# Reshaping a nanobody against a GP-PDE domain protein

The starting design is a 125-residue nanobody aimed at a GP-PDE domain-containing protein from Proteiniclasticum. All structures and binding outcomes here are computed rather than measured.

Target sequence: MSSMEVFNMKIIAHRGFSGKYPENTLLAFEKAVEASSDAIELDVQLTKDGTLVLFHDDTFNRLIQTEGFLLDHTWTDLEQYQIRKRLFNRTVYAPILSLESYFNWAQDRDIMTVIELKNNLRSHEGMEEKLVSLTKKFKLEHRVIFSSFQKDSVLKLKALDPLIPCAYITKLRKEEDLSWIESAQIEFIHPKFTSLWPWNIAKLKKLGVRISPWTVNHPLFMWYLLHIPNLYGMITDRPDRLKKVLQRKRKT

Starting nanobody: QVQLQESGGGLVQPGGSLRLSCAASGLRFYLYDMGWFRQAPGKEREFVAMINHLGSSTDYADSVKGRFTISRDNGKNTVYLQMDSLKPEDTAVYYCAAAFLGSARLLRVGEYDSWGQGTQVTVSS

Numbering runs sequentially along each chain, without an antibody scheme. The nanobody sits on a patch of strands and loops. Its CDR1 lies against the target's Leu163, Pro165 and Glu187, and its CDR2 meets the target's Glu141 and His142. CDR3 covers the target's Ile145, Phe188, Arg210 and Tyr232 and extends to Asp110 and Asn8.

## 1. Tyr30 to Ile

The binder's Tyr30, in CDR1, rests on the target's Leu163 and hydrogen-bonds to Glu187. Is changing it to Ile predicted to make the binder stick better?

No, predicted binding is far worse, and no reliable pose emerges. Isoleucine is hydrophobic but short and without a hydroxyl, so it probably cannot serve both target residues. Tyr30 stays.

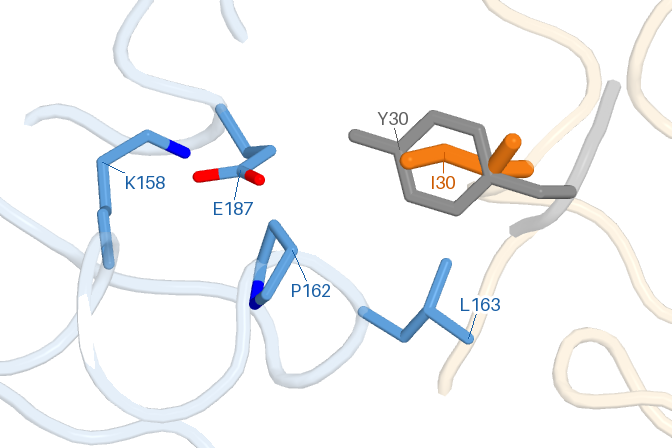
Tyr30 to Ile near the target's Leu163 and Glu187, with the old side chain gray, the new one orange and target residues blue. The close-ups each come from a single predicted structure, whose polar contacts are dashed; the discussion ignores those that don't recur across predictions.

## 2. Leu54 to Lys

The binder's Leu54, in CDR2, lies against the target's Glu141 and His142. Does a change to Lys leave predicted binding unchanged?

No, predicted binding falls sharply, and the binder cannot be placed with confidence. A positive charge beside Glu141 looks attractive, but the site may depend more on leucine's compact, nonpolar surface. Leu54 stays.

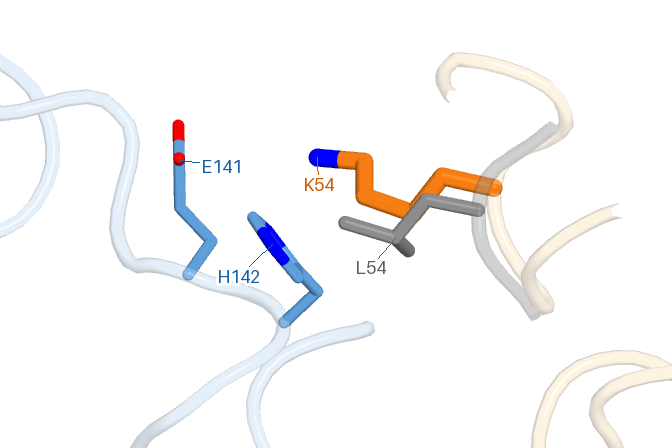
Leu54 to Lys beside the target's Glu141 and His142.

## 3. Leu101 to Trp

In CDR3, the binder's Leu101 nestles among the target's Ile145, Pro165, Phe188 and Tyr232, and its backbone hydrogen-bonds to Tyr232. Is the Trp variant expected to bind more tightly than the best design so far?

No, modelled binding is weaker. Tryptophan keeps those contacts, reaches the target's Met112, His142, Arg143 and Val144, and hydrogen-bonds to the His142 backbone. Elsewhere, the binder's Tyr30 settles against Glu187, but its Arg28 loses Glu187 and Gly208, and its Ala104 loses a hydrogen bond to Asp110. The bulky ring probably shifts the binder, so extra local contact brings no net benefit. Leu101 stays.

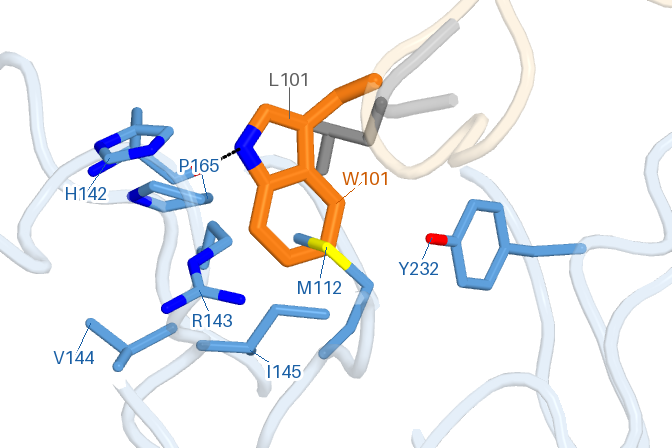
Leu101 to Trp among the target's Met112, His142, Ile145, Pro165 and Tyr232.

## 4. Ser103 to Leu

The binder's Ser103, in CDR3, only grazes the target's Lys10 and Asp110. True or false: the Leu variant is predicted to outperform the best design so far.

False, the two roughly tie in the prediction. Leucine reaches the target's Asp38, while the binder's Ala104 loses its backbone hydrogen bond to Asp110. A greasy side chain probably gains little against an acidic one. Ser103 stays.

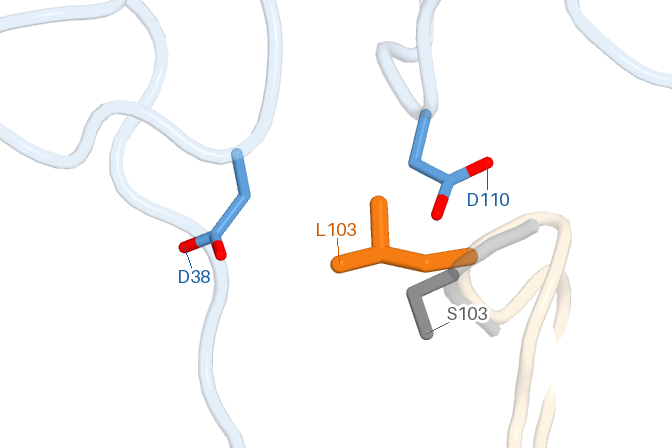
Ser103 to Leu near the target's Asp38 and Asp110.

## 5. Tyr32 to Gly, Leu101 to Ile and Gly102 to Ala

The binder's Tyr32, in CDR1, hydrogen-bonds to the target's Arg210. Its Leu101 occupies the hydrophobic patch around Phe188, and its Gly102 brushes the target's Lys10 and Met112. With Gly, Ile and Ala in their places, is predicted binding better or worse?

Much worse, with no dependable predicted pose. Removing the tyrosine, moving the branch point at 101 or crowding 102 could each hurt, and this candidate cannot separate them. None is kept.

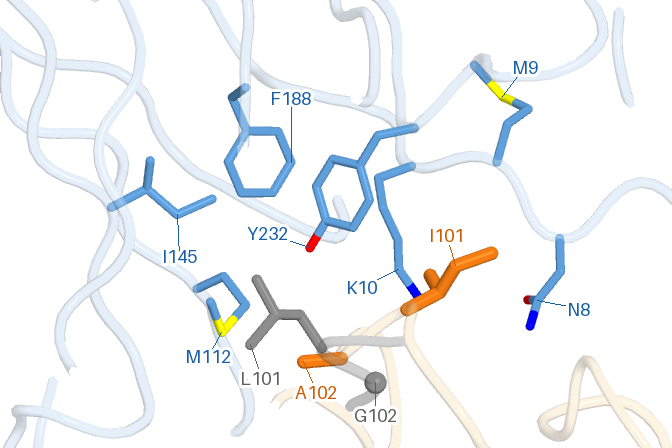
Leu101 to Ile and Gly102 to Ala near the target's Lys10, Met112, Ile145, Phe188 and Tyr232.

## 6. Leu54 to Tyr, Leu101 to Glu and Gly102 to Met

The binder's Leu54 touches the target's Glu141 and His142, its Leu101 fills the hydrophobic patch, and its Gly102 skims Lys10 and Met112. Are Tyr, Glu and Met at these positions a predicted gain or a loss?

Seemingly a large loss, with no convincing modelled pose. Burying a negative charge at 101 is a plausible cause, although the larger residues at 54 and 102 may contribute. All three are dropped.

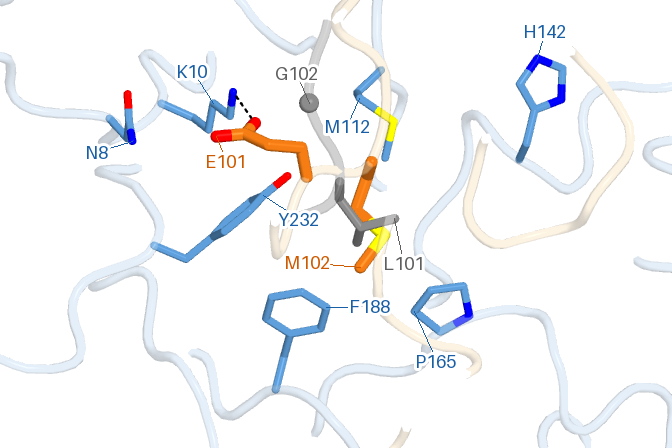
Leu101 to Glu and Gly102 to Met near the target's Lys10, Met112, Pro165, Phe188 and Tyr232.

## 7. Tyr30 to Arg

The binder's Tyr30 spans the target's Leu163 and Glu187. Is Arg here predicted to improve the binder's grip?

No, it makes predicted binding worse. Arginine forms no salt bridge with Glu187 and hardly reaches Leu163. CDR1 gains contacts with the target's Leu207 and Gly208, but the binder's Arg28, Leu31 and Leu101 lose their packing against Glu187, Pro165 and Ile145, respectively. Together with the Ile result, this suggests that tyrosine's rigid ring and hydroxyl help seat the loop. Tyr30 stays.

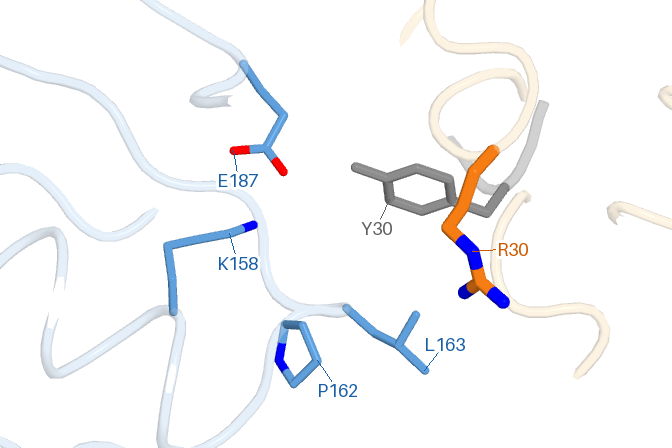
Tyr30 to Arg near the target's Lys158, Pro162, Leu163 and Glu187.

## 8. Ala104 to Gly

The binder's Ala104, in CDR3, touches the target's Asp110 and hydrogen-bonds to it through the backbone. Does changing it to Gly leave predicted binding where it is?

No, predicted binding goes up. Glycine makes only slight contact with Asp110, while the binder's Ser103 now rests against the target's Asp38. The contacts alone do not explain the gain, though a freer backbone may let the loop settle better. This candidate becomes the best design so far, and Gly104 is carried forward.

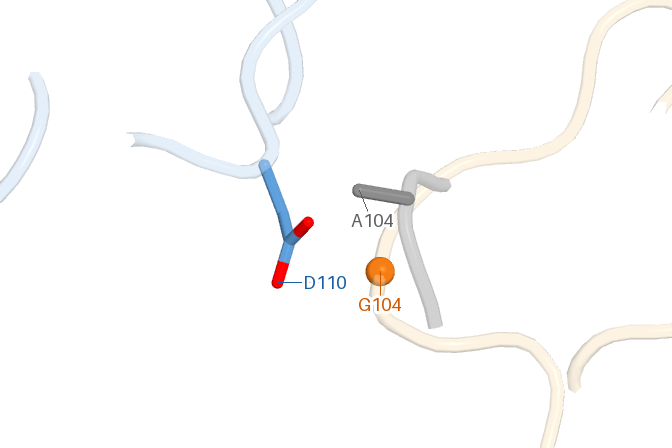
Ala104 to Gly beside the target's Asp110, with the two designs superimposed.

## 9. Leu31 to Lys, Asn52 to Val and Gly102 to Pro

The binder's Leu31, in CDR1, lies against the target's Pro165 and Glu187. Its Asn52, in CDR2, lightly touches His142, and its Gly102 grazes Lys10 and Met112. Are Lys, Val and Pro here expected to give tighter binding than the best design so far?

No, predicted binding is far weaker, and the pose is uncertain. Lysine may suit Pro165 poorly and proline may distort CDR3, but no change is isolated, including the valine. None is kept.

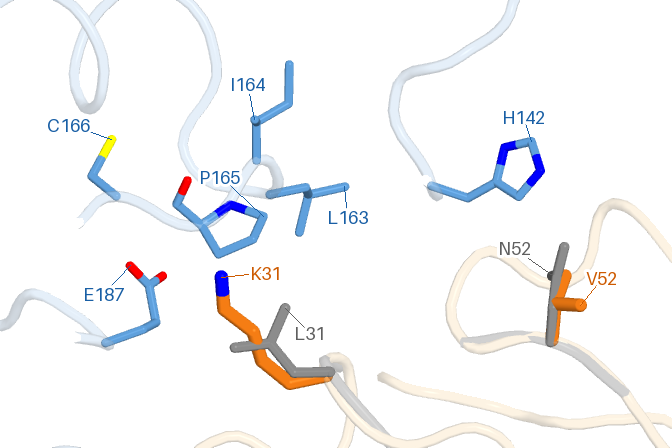
Leu31 to Lys and Asn52 to Val near the target's His142, Leu163, Pro165 and Glu187.

## 10. Arg108 to Lys

The binder's Arg108, in CDR3, has no lasting contact with the target. True or false: the Lys variant would beat the best design so far in predicted binding.

False, the predictions are about level. Lysine also stays clear of the target. The binder's Leu54 and Arg105 gain contact with Leu163 and Asp110, respectively, while its Arg28 loses a hydrogen bond to the Gln185 backbone. Keeping the same charge away from the interface probably alters little. Arg108 stays.

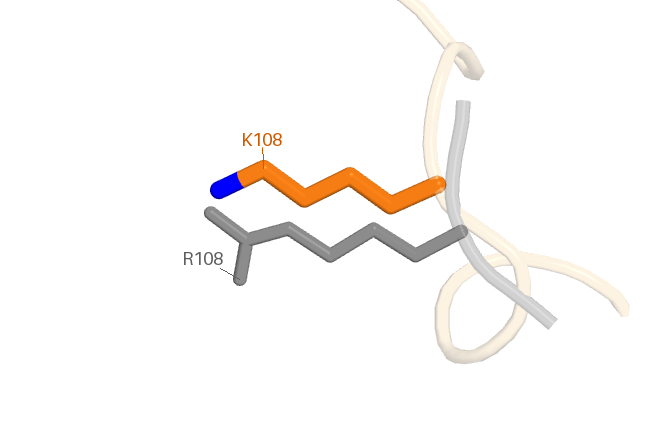
Arg108 to Lys, with no target residue close enough to be drawn.

## 11. His53 to Arg, Phe100 to Leu and Ser103 to Gly

The binder's His53, in CDR2, leans on the target's His142. In CDR3, its Phe100 covers Phe188, Arg210 and Tyr232, while its Ser103 now touches Lys10 and hydrogen-bonds to Asp38. With Arg, Leu and Gly in their places, is predicted binding better or worse?

Better, as predicted binding improves. Arg53 still touches His142 and hydrogen-bonds to the target backbone at Glu141, His142 and Leu163. Leu100 keeps Arg210 and Tyr232 but gives up Phe188. Gly103 forms a backbone-to-backbone hydrogen bond with the target's Ile111. The binder's Asn52, Leu54 and Arg105 also gain contacts with His142, Leu163 and Asp110, respectively.

Arginine's long reach suits backbone carbonyls, and glycine may let CDR3 approach more closely, but the credit belongs to the set. All three changes join Gly104 in the best design so far.

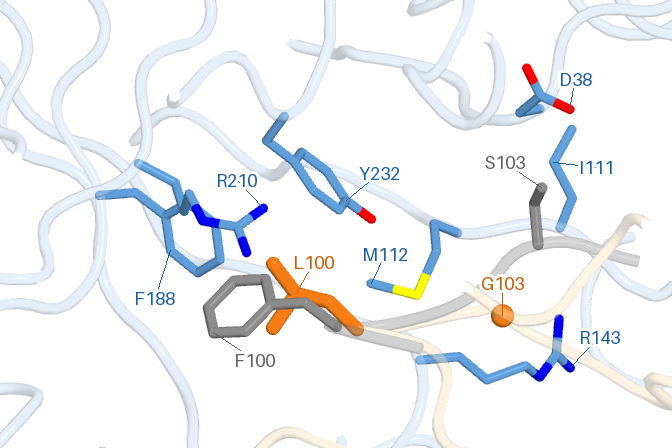
Phe100 to Leu and Ser103 to Gly near the target's Asp38, Ile111, Phe188, Arg210 and Tyr232.

## 12. Leu31 to Val

The binder's Leu31 rests on the target's Pro165 and Glu187. Is Val here a gain or a loss for predicted binding?

Seemingly a loss. Valine scarcely reaches either residue, and a new contact between the binder's Arg53 and Pro165 does not make up the difference. The site appears to need leucine's length as well as its nonpolar character. Leu31 stays.

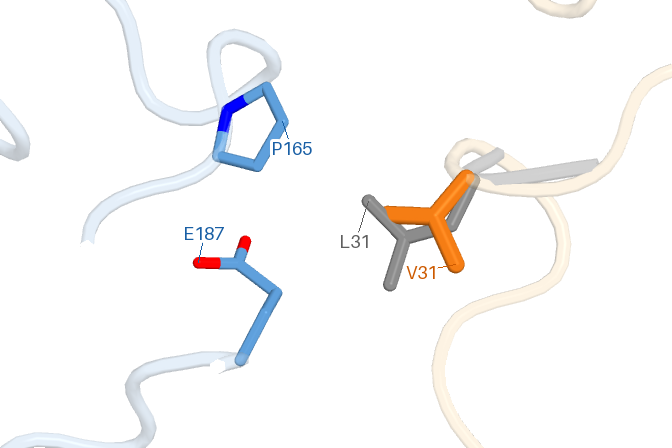
Leu31 to Val beside the target's Pro165 and Glu187.

## 13. Leu100 to Pro

The binder's Leu100 lies against the target's Arg210 and Tyr232. Is Pro here predicted to make the binder hold on better?

No, predicted binding is far worse. Proline keeps both contacts, and the binder's Asp113 gains a salt bridge to Arg210. However, its Arg28 loses hydrogen bonds to the Ile186 and Gly208 backbones, and its Arg53 no longer packs against His142. Unlike Phe or Leu, proline restricts the backbone, which may pull the other loops out of position. Leu100 stays.

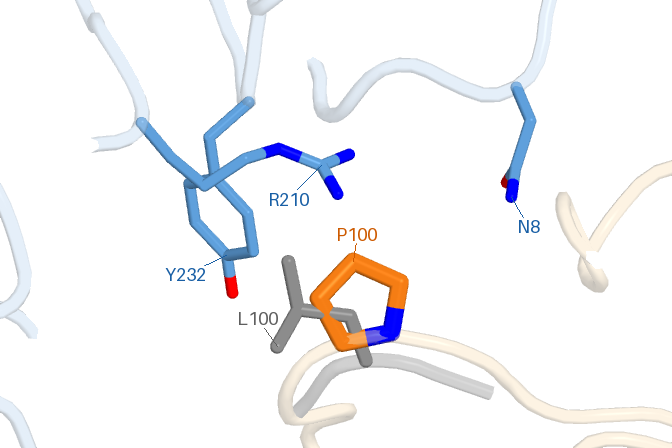
Leu100 to Pro near the target's Asn8, Arg210 and Tyr232.

## 14. Glu111 to Asp

The binder's Glu111, in CDR3, just brushes the target's Asn8. Does a change to Asp leave predicted binding unchanged?

Yes, the prediction is essentially unchanged. Aspartate keeps the charge and the same faint contact, so side-chain length probably matters little here. Glu111 stays.

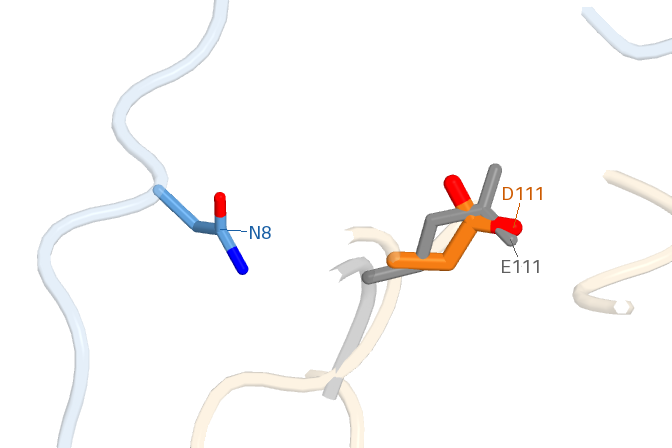
Glu111 to Asp near the target's Asn8.

## The resulting design

The best design overall is candidate 11, carrying His53 to Arg, Phe100 to Leu, Ser103 to Gly and Ala104 to Gly. Its predicted binding is far better than the starting design's, and its interface is modelled with confidence.

Final nanobody: QVQLQESGGGLVQPGGSLRLSCAASGLRFYLYDMGWFRQAPGKEREFVAMINRLGSSTDYADSVKGRFTISRDNGKNTVYLQMDSLKPEDTAVYYCAAALLGGGRLLRVGEYDSWGQGTQVTVSS

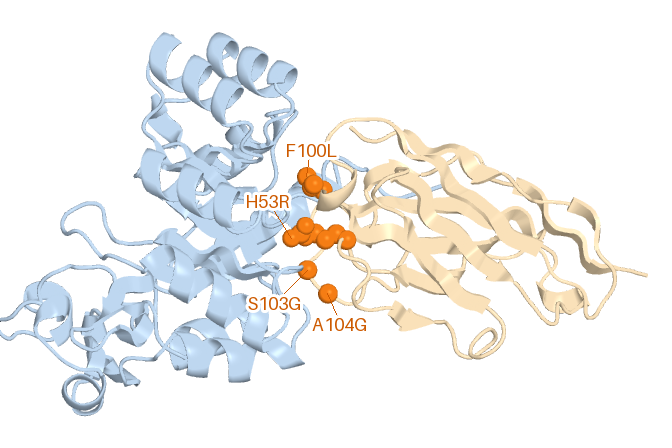
The whole final complex, with the target pale blue, the binder pale orange and side chains that differ from the start shown as orange spheres.

## What this target wants from a binder

The predictions favor a moderately sized hydrophobic anchor, the binder's Leu101, among the target's Met112, Ile145, Pro165, Phe188 and Tyr232. Beside it, either Leu or Phe at binder position 100 can cover Arg210 and Tyr232.

In CDR1, they favor Tyr30 spanning the target's Leu163 and Glu187, and Leu31 reaching Pro165. The binder's Arg28, though never varied, ties this loop to the target backbone. In CDR2, the favored design has nonpolar Leu54 against Glu141 and His142, with Arg53 bonding to the nearby backbone.

Along CDR3, the predictions favor small, flexible residues. Gly104 helps on its own, whereas Gly103, like Arg53 and Leu100, is supported only as part of a set. Every candidate that replaces Gly102 fares badly, though always alongside other changes. The binder's Arg105 holds the target's Asp110, and its Gly110, Tyr112 and Asp113 hydrogen-bond to Asn8. Conservative swaps at 108 and 111 make little difference.

The predictions argue against Trp at 101, Pro at 100, shorter side chains at 30 or 31, and positive charges at 30 or 54, even with a target glutamate close by.